User: The target is the alkylphosphonate utilization protein.

Target sequence: MENLPDCPQCNCKYVYSDGSGLICPECNFEFQPSDVEEKVYKDSNGNILVDGDTVIITQNLKVKGASSSLKKGTKVKNIRLVEPEDGVHDISCKIPGFGAMMLKTSIVKKA

Starting antibody Fv: VH: QITLKESGPTLVKPTQTLTLTCTFSGFSLLTYLGSYSWIRQPPGKALEWLALIFPNDKKFNNPSLKSRLTVTKDTSKNQVVLTMTNMDPVDTATYYCARGRQATGLSYWGQGTLVTVSS VL: DIQMTQSPSSLSTSVGDRVTITCRASQGILPLLAWYQQKPGKAPKLLIYEAKRLRSGVASRFSGSGSGTDFTFTISSLQPEDVATYFCQQSFDDAWTFGQGTKLEIK

Predicted complex (target, then binder):
Amino acid sequence: MENLPDCPQCNCKYVYSDGSGLICPECNFEFQPSDVEEKVYKDSNGNILVDGDTVIITQNLKVKGASSSLKKGTKVKNIRLVEPEDGVHDISCKIPGFGAMMLKTSIVKKA
Amino acid sequence: QITLKESGPTLVKPTQTLTLTCTFSGFSLLTYLGSYSWIRQPPGKALEWLALIFPNDKKFNNPSLKSRLTVTKDTSKNQVVLTMTNMDPVDTATYYCARGRQATGLSYWGQGTLVTVSS
Amino acid sequence: DIQMTQSPSSLSTSVGDRVTITCRASQGILPLLAWYQQKPGKAPKLLIYEAKRLRSGVASRFSGSGSGTDFTFTISSLQPEDVATYFCQQSFDDAWTFGQGTKLEIK
Repeated sequence: MENLPDCPQCNCKYVYSDGSGLICPECNFEFQPSDVEEKVYKDSNGNILVDGDTVIITQNLKVKGASSSLKKGTKVKNIRLVEPEDGVHDISCKIPGFGAMMLKTSIVKKA
Repeated sequence: QITLKESGPTLVKPTQTLTLTCTFSGFSLLTYLGSYSWIRQPPGKALEWLALIFPNDKKFNNPSLKSRLTVTKDTSKNQVVLTMTNMDPVDTATYYCARGRQATGLSYWGQGTLVTVSS
Repeated sequence: DIQMTQSPSSLSTSVGDRVTITCRASQGILPLLAWYQQKPGKAPKLLIYEAKRLRSGVASRFSGSGSGTDFTFTISSLQPEDVATYFCQQSFDDAWTFGQGTKLEIK
């Protein structure tokens, strides 16, 4: 028994098949199962985030393996939006002084 | 159901400027939030990435070709346009447009268009 | 530029065999690596993204692994329809790069 995916545009759980594709009854988005890989990401304020955006850290963060914390207000440029393995860290980025790391869209705001 | 189709000339003379248009379609907010890329492949050779345009209109060109390439996007026309100056026979290749995200790879490709650069 | 070195450049093996293709980046790229299959006269087809994530609709005999600089693509049991050229590609840097490709044939 196969569960249909949530709508990648609005996250509706009531997606159905019309025999040739999947349809969201809430936003009328027509898609294929592979399209769920390109979901909409939002910052802590609900603003849409896209690859290449600059974001601002909204709280101090401890960074594993670093001697200092990542401070609130730090700008992070050129983000990449990823499917999180842990369900929460959906930003891949490079931060000067910290290297490559993962962040949460819930703790950033769009610059 | 995002689809892509390349259009433009198939024969170009040396020194001329190549302009290729990628027309994309599909009803979806996600269609407009994706990144678009141009890739070429000389006959029998490896894929070579040329240029990328992000949804926020940031642009990146292959550094070895940087000054020759211009990429633009017009969402009102559903088009991404590549311009490549000073064409040479070594630029003979199949040119593809493709769409995806940096993390998810290039999920959608056009069928490609062969461009021959010859006198 | 981040250089992507694929190995081997060509491979000939038998139906049912395990196939392994490697890709090495000249610097760390996180798992921002994709694998593509290309058949003659066709556009490349994405099989694997983020090093290990199988694209929806791709056969489960295909897999990927690795992080940092060393990545592996595997076909657990080669099928006749898998004859193709395979490319890795990094998207970590602003200047993307493909490996030179691995041509896979059946003996």

All structures and binding effects here are computed predictions, not experimental measurements.

In the first round, what does VH L29→F do, numbering each chain sequentially?

Advisor: Predicted binding is about the same, so the start remains the running best. VH L29 has no steady target contact, while phenylalanine reaches the target's F29 and V40. Hydrogen bonds lost elsewhere may offset that packing.

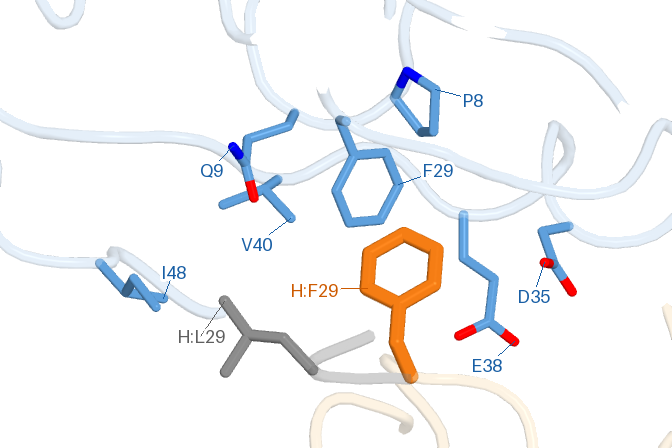
VH L29→F near target F29 and V40, with the old side chain gray, the new one orange and target residues blue. Here and below, any dashes link polar atoms that lie close in one sampled model; the text goes by what most predictions agree on, which may be fewer bonds.

User: What about VH T104→R?

Advisor: This swap is predicted to stabilize the complex and joins the running best. Threonine in CDR-H3 rests against target E37, whereas arginine lies against V36 and forms a salt bridge with E83. A long, positive side chain seems to suit this acidic surface.

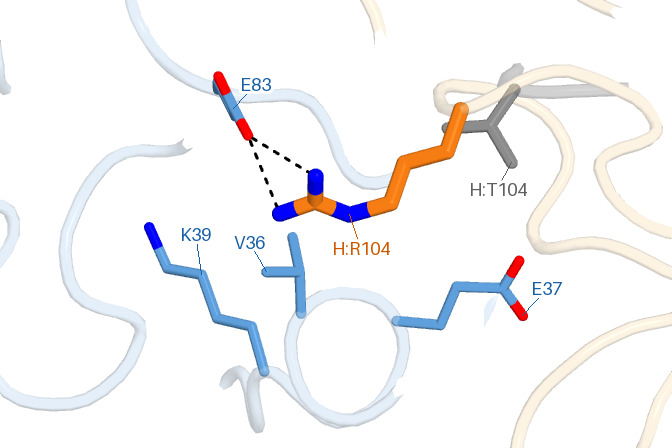
VH T104→R with target V36, E37 and E83.

User: And VH R104→S together with VL F92→M?

Advisor: The pair comes out behind in the prediction and is dropped. Serine loses the contacts with target V36 and E83, methionine keeps target K94 but loses A100, and the pose shifts. This round alone cannot apportion the cost.

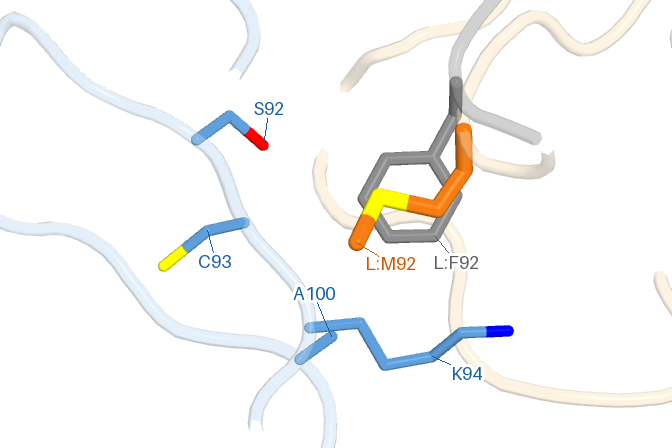
VL F92→M with target K94 and A100.

User: How do VH Y32→V and VH R99→Y fare together?

Advisor: They leave predicted binding about level, and neither is kept. Target E37 loses a hydrogen bond from VH Y32 and a salt bridge from VH R99, and the new tyrosine only grazes target E38. The pose shifts, bringing other contacts that may compensate.

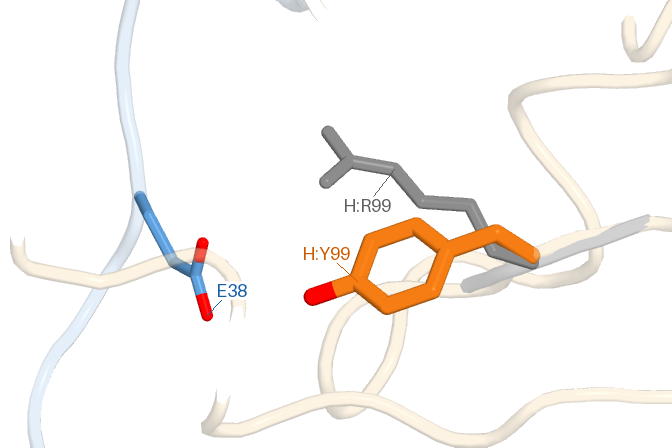
VH R99→Y near target E38, with the old binder laid onto the new pose.

User: What happens with VH Q102→N?

Advisor: It is predicted to boost binding and is carried forward. Both residues hydrogen-bond to target D51 through their backbone and touch R80. Asparagine, one methylene shorter, also nestles against D51 and hydrogen-bonds to R80, suggesting that the smaller amide fits this charged pair more closely.

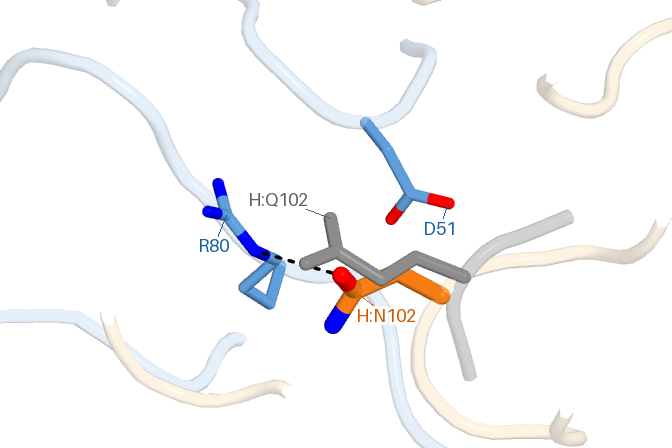
VH Q102→N with target D51 and R80.

User: And VH N102→G?

Advisor: Glycine is expected to give a weaker binder, so asparagine stays. The backbone bond to target D51 survives, but the packing against D51 and R80 and the hydrogen bond to R80 disappear. Glycine may also loosen the loop.

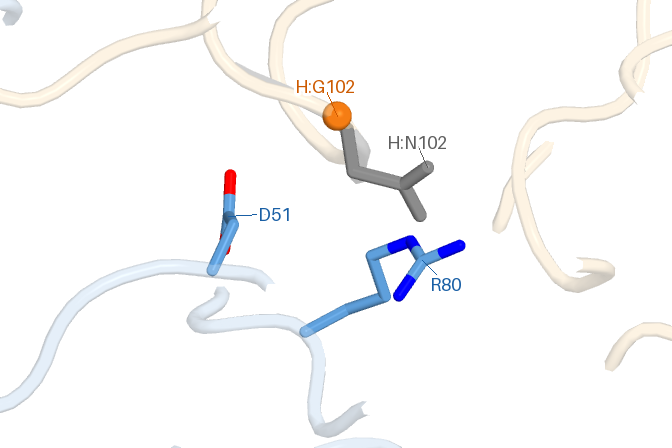
VH N102→G with target D51 and R80.

User: What does VH R104→S do alone?

Advisor: It is predicted to diminish binding, and arginine is retained. The salt bridge to target E83 goes, and serine finds no lasting partner. With the swap isolated, arginine's charge and reach look important.

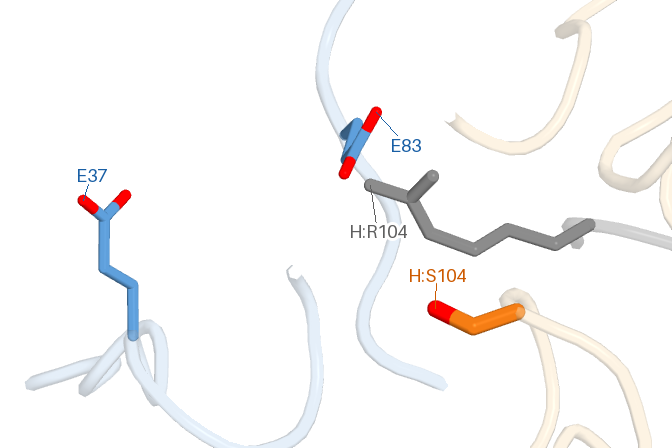
VH R104→S with target E37 and E83.

User: What about VH N102→R with VH A103→F?

Advisor: This pair comes out far behind in the prediction and is discarded. In the running best, asparagine engages target D51 and R80, and alanine touches V82. The variant cannot be placed reliably, so its contacts are unknown. Two bulky neighbors may crowd CDR-H3.

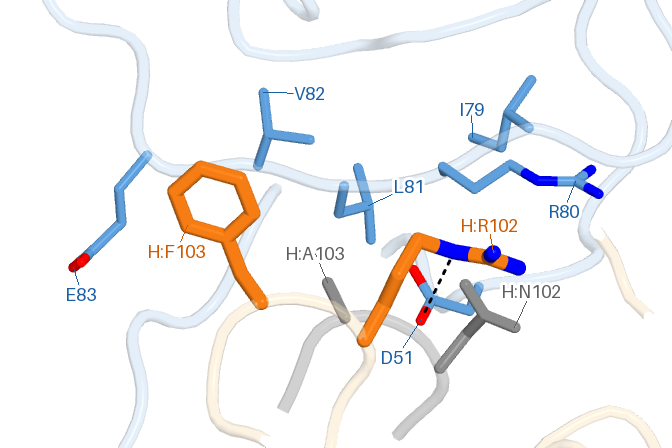
VH N102→R and VH A103→F with target D51, R80 and V82.

User: How does VH N102→E do?

Advisor: It is predicted to destabilize the complex greatly, so the running best stands. Glutamate keeps the backbone bond to target D51 and still touches D51 and R80, but it puts a negative charge beside D51. That repulsion probably outweighs any attraction to R80.

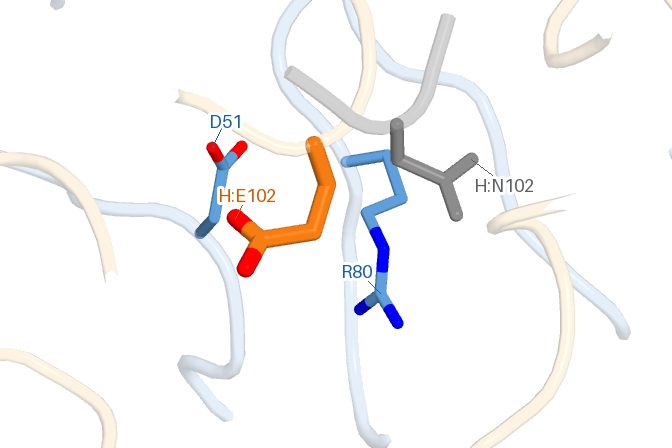
VH N102→E with target D51 and R80.

User: And VL R53→E?

Advisor: A weaker binder is expected, and the swap is set aside. This CDR-L2 arginine lies against target E83 and hydrogen-bonds to its backbone. Glutamate holds no steady contact, plausibly because the target's E83 and E85 repel it.

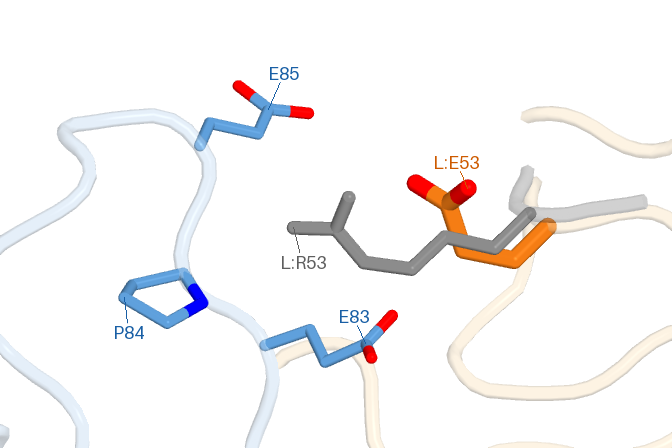
VL R53→E with target E83, P84 and E85.

User: What comes of VH R104→N plus VL F92→W?

Advisor: Together they are predicted to diminish binding, so neither is adopted. Asparagine loses the salt bridge to target E83, while tryptophan covers target C93, K94 and A100 as phenylalanine does. The missing bridge is a likely cause, though the pose also shifts and the swaps are not separated.

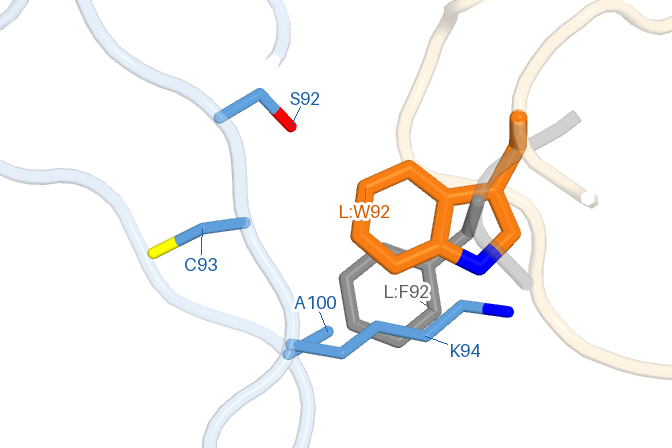
VL F92→W with target C93, K94 and A100.

User: What about VL L30→F?

Advisor: The prediction is essentially unchanged, and leucine stays. In CDR-L1, leucine touches target A100 and M101, whereas phenylalanine meets E85 instead, apparently a roughly even trade.

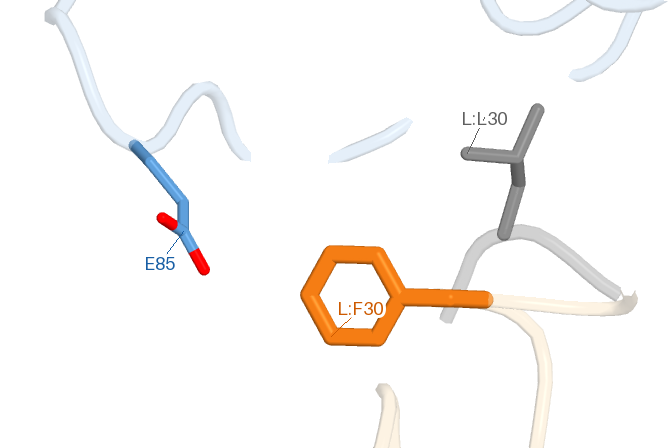
VL L30→F near target E85, with the old binder laid onto the new pose.

User: And VH L33→Y?

Advisor: This is expected to be a much weaker binder and is not kept. The CDR-H1 leucine touches target V50, and tyrosine adds I48. However, VH N56 loses target V50 and VH N102 loses its hydrogen bond to target R80, so the larger ring may disturb neighboring loops.

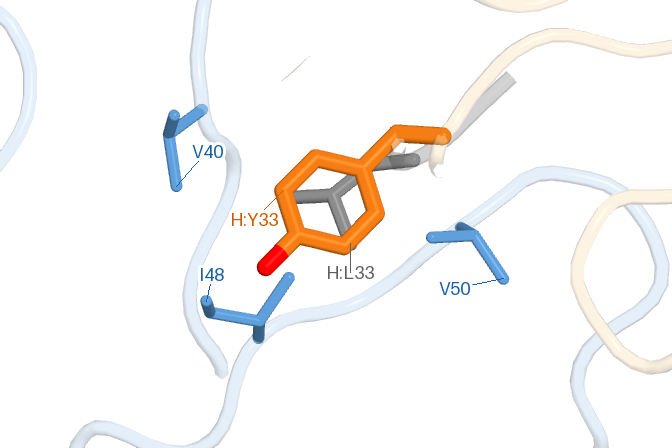
VH L33→Y with target I48 and V50.

User: What does VH A103→W do?

Advisor: It is predicted to destabilize the complex severely, so alanine remains. Alanine touches only target V82, while tryptophan spreads across Y41, L81, V82 and E83. Meanwhile, VL S91 and VL D93 lose their backbone hydrogen bonds to target R80, suggesting that the added bulk unseats CDR-L3.

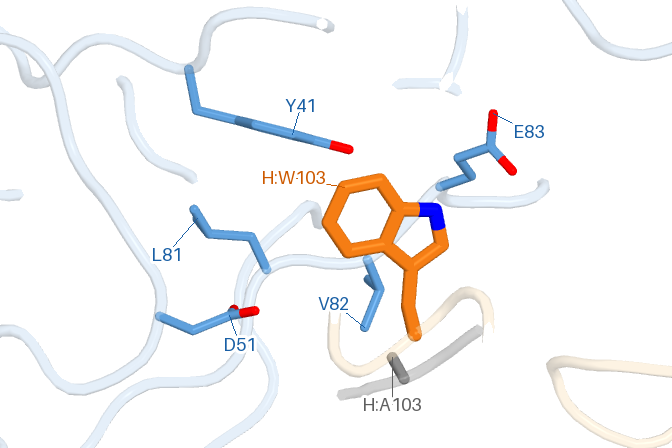
VH A103→W with target Y41, L81, V82 and E83.

User: How about VH R101→Y?

Advisor: It comes out about even in the prediction, leaving the running best unchanged. Arginine hydrogen-bonds to the backbone of target K39. Tyrosine does too, and also bonds to the backbone of E38 and leans against it. Next door, VH N102 loses its bonds to target D51 and R80, perhaps cancelling the gain.

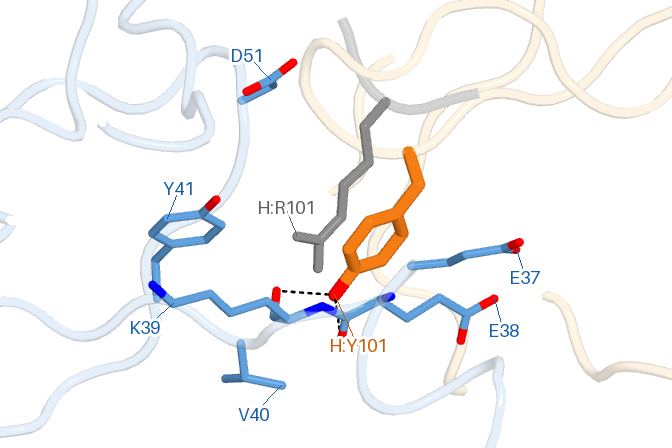
VH R101→Y with target E38, K39 and D51.

User: And VH P55→A with VL D94→E?

Advisor: The pair comes out ahead in the prediction, and both swaps enter the running best. Alanine in CDR-H2 touches target V50 as proline does. The CDR-L3 aspartate has a hydrogen bond to target N78 and a salt bridge with R80, while glutamate merely brushes N78. These local changes do not explain the gain.

Elsewhere, VH N102 gives up its hydrogen bond to target R80 and settles against L81, and VH A103 forms a backbone-to-backbone hydrogen bond with L81. CDR-H3 may sit better, but neither swap can be credited alone.

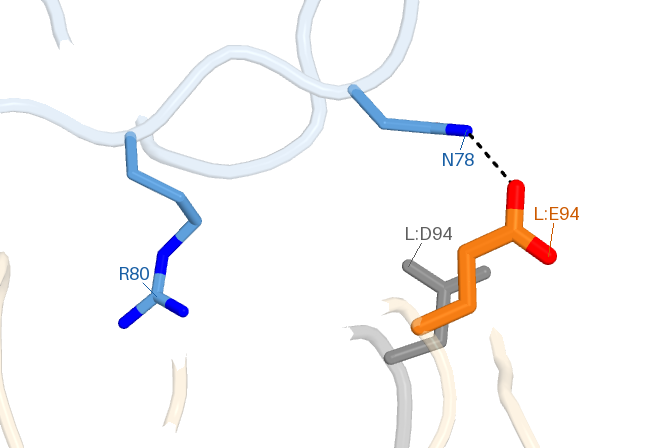
VL D94→E with target N78 and R80.

User: What happens with VH L33→F?

Advisor: Binding is predicted to diminish, so leucine is retained. Phenylalanine keeps the contact with target V50 and adds D35, but VH N102 and VH A103 lose their hold on target L81 and V82. As with tyrosine, a ring here seems to cost contacts in CDR-H3.

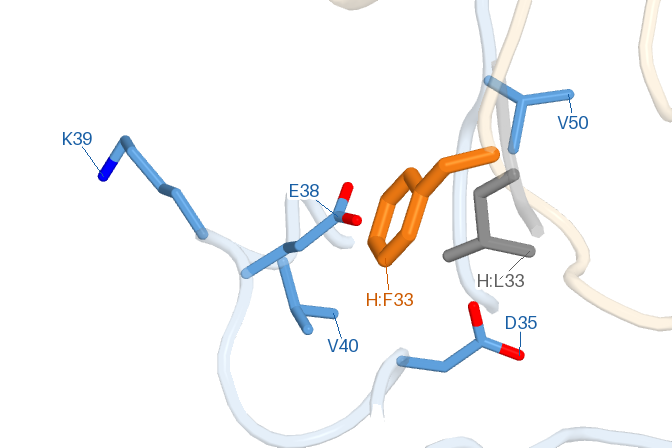
VH L33→F near target D35 and V50, with the old binder laid onto the new pose.

User: Which design ranks highest overall?

Advisor: The one carrying VH P55→A, VH Q102→N, VH T104→R and VL D94→E. It is expected to be a far stronger binder than the start, with moderate confidence in its modelled interface.

Its sequence: VH: QITLKESGPTLVKPTQTLTLTCTFSGFSLLTYLGSYSWIRQPPGKALEWLALIFANDKKFNNPSLKSRLTVTKDTSKNQVVLTMTNMDPVDTATYYCARGRNARGLSYWGQGTLVTVSS VL: DIQMTQSPSSLSTSVGDRVTITCRASQGILPLLAWYQQKPGKAPKLLIYEAKRLRSGVASRFSGSGSGTDFTFTISSLQPEDVATYFCQQSFDEAWTFGQGTKLEIK

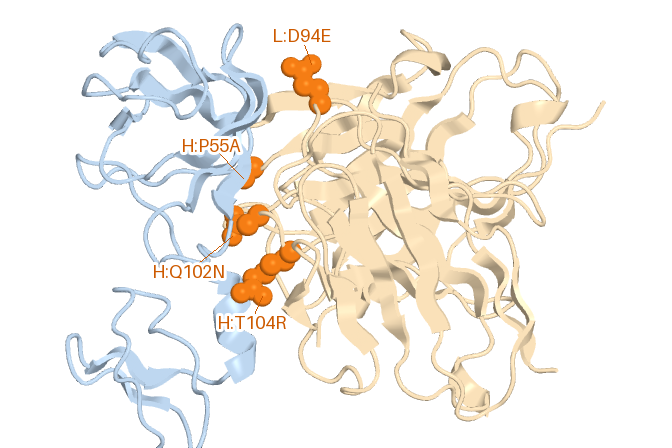
The whole final complex, with the target pale blue, the binder pale orange and side chains that differ from the start as orange spheres.

User: What does this target want from a binder?

Advisor: The predictions favor a compact CDR-H3 tip against the target's D51 and its R80 to V82 strand, with a short, neutral amide at VH 102 and a small side chain at VH 103. Target E83 is best met by arginines at VH 104 and VL 53, and target V50 by leucine at VH 33. VL F92 supplies packing around target K94 and A100, though it is never varied alone. VH A55 and VL E94 are favored as a pair.

The predictions disfavor acidic residues at VH 102 or VL 53, glycine at VH 102, short polar residues at VH 104, and aromatic rings at VH 33 or VH 103. A larger side chain that touches more of the target tends to bring no predicted benefit when other loops lose their contacts.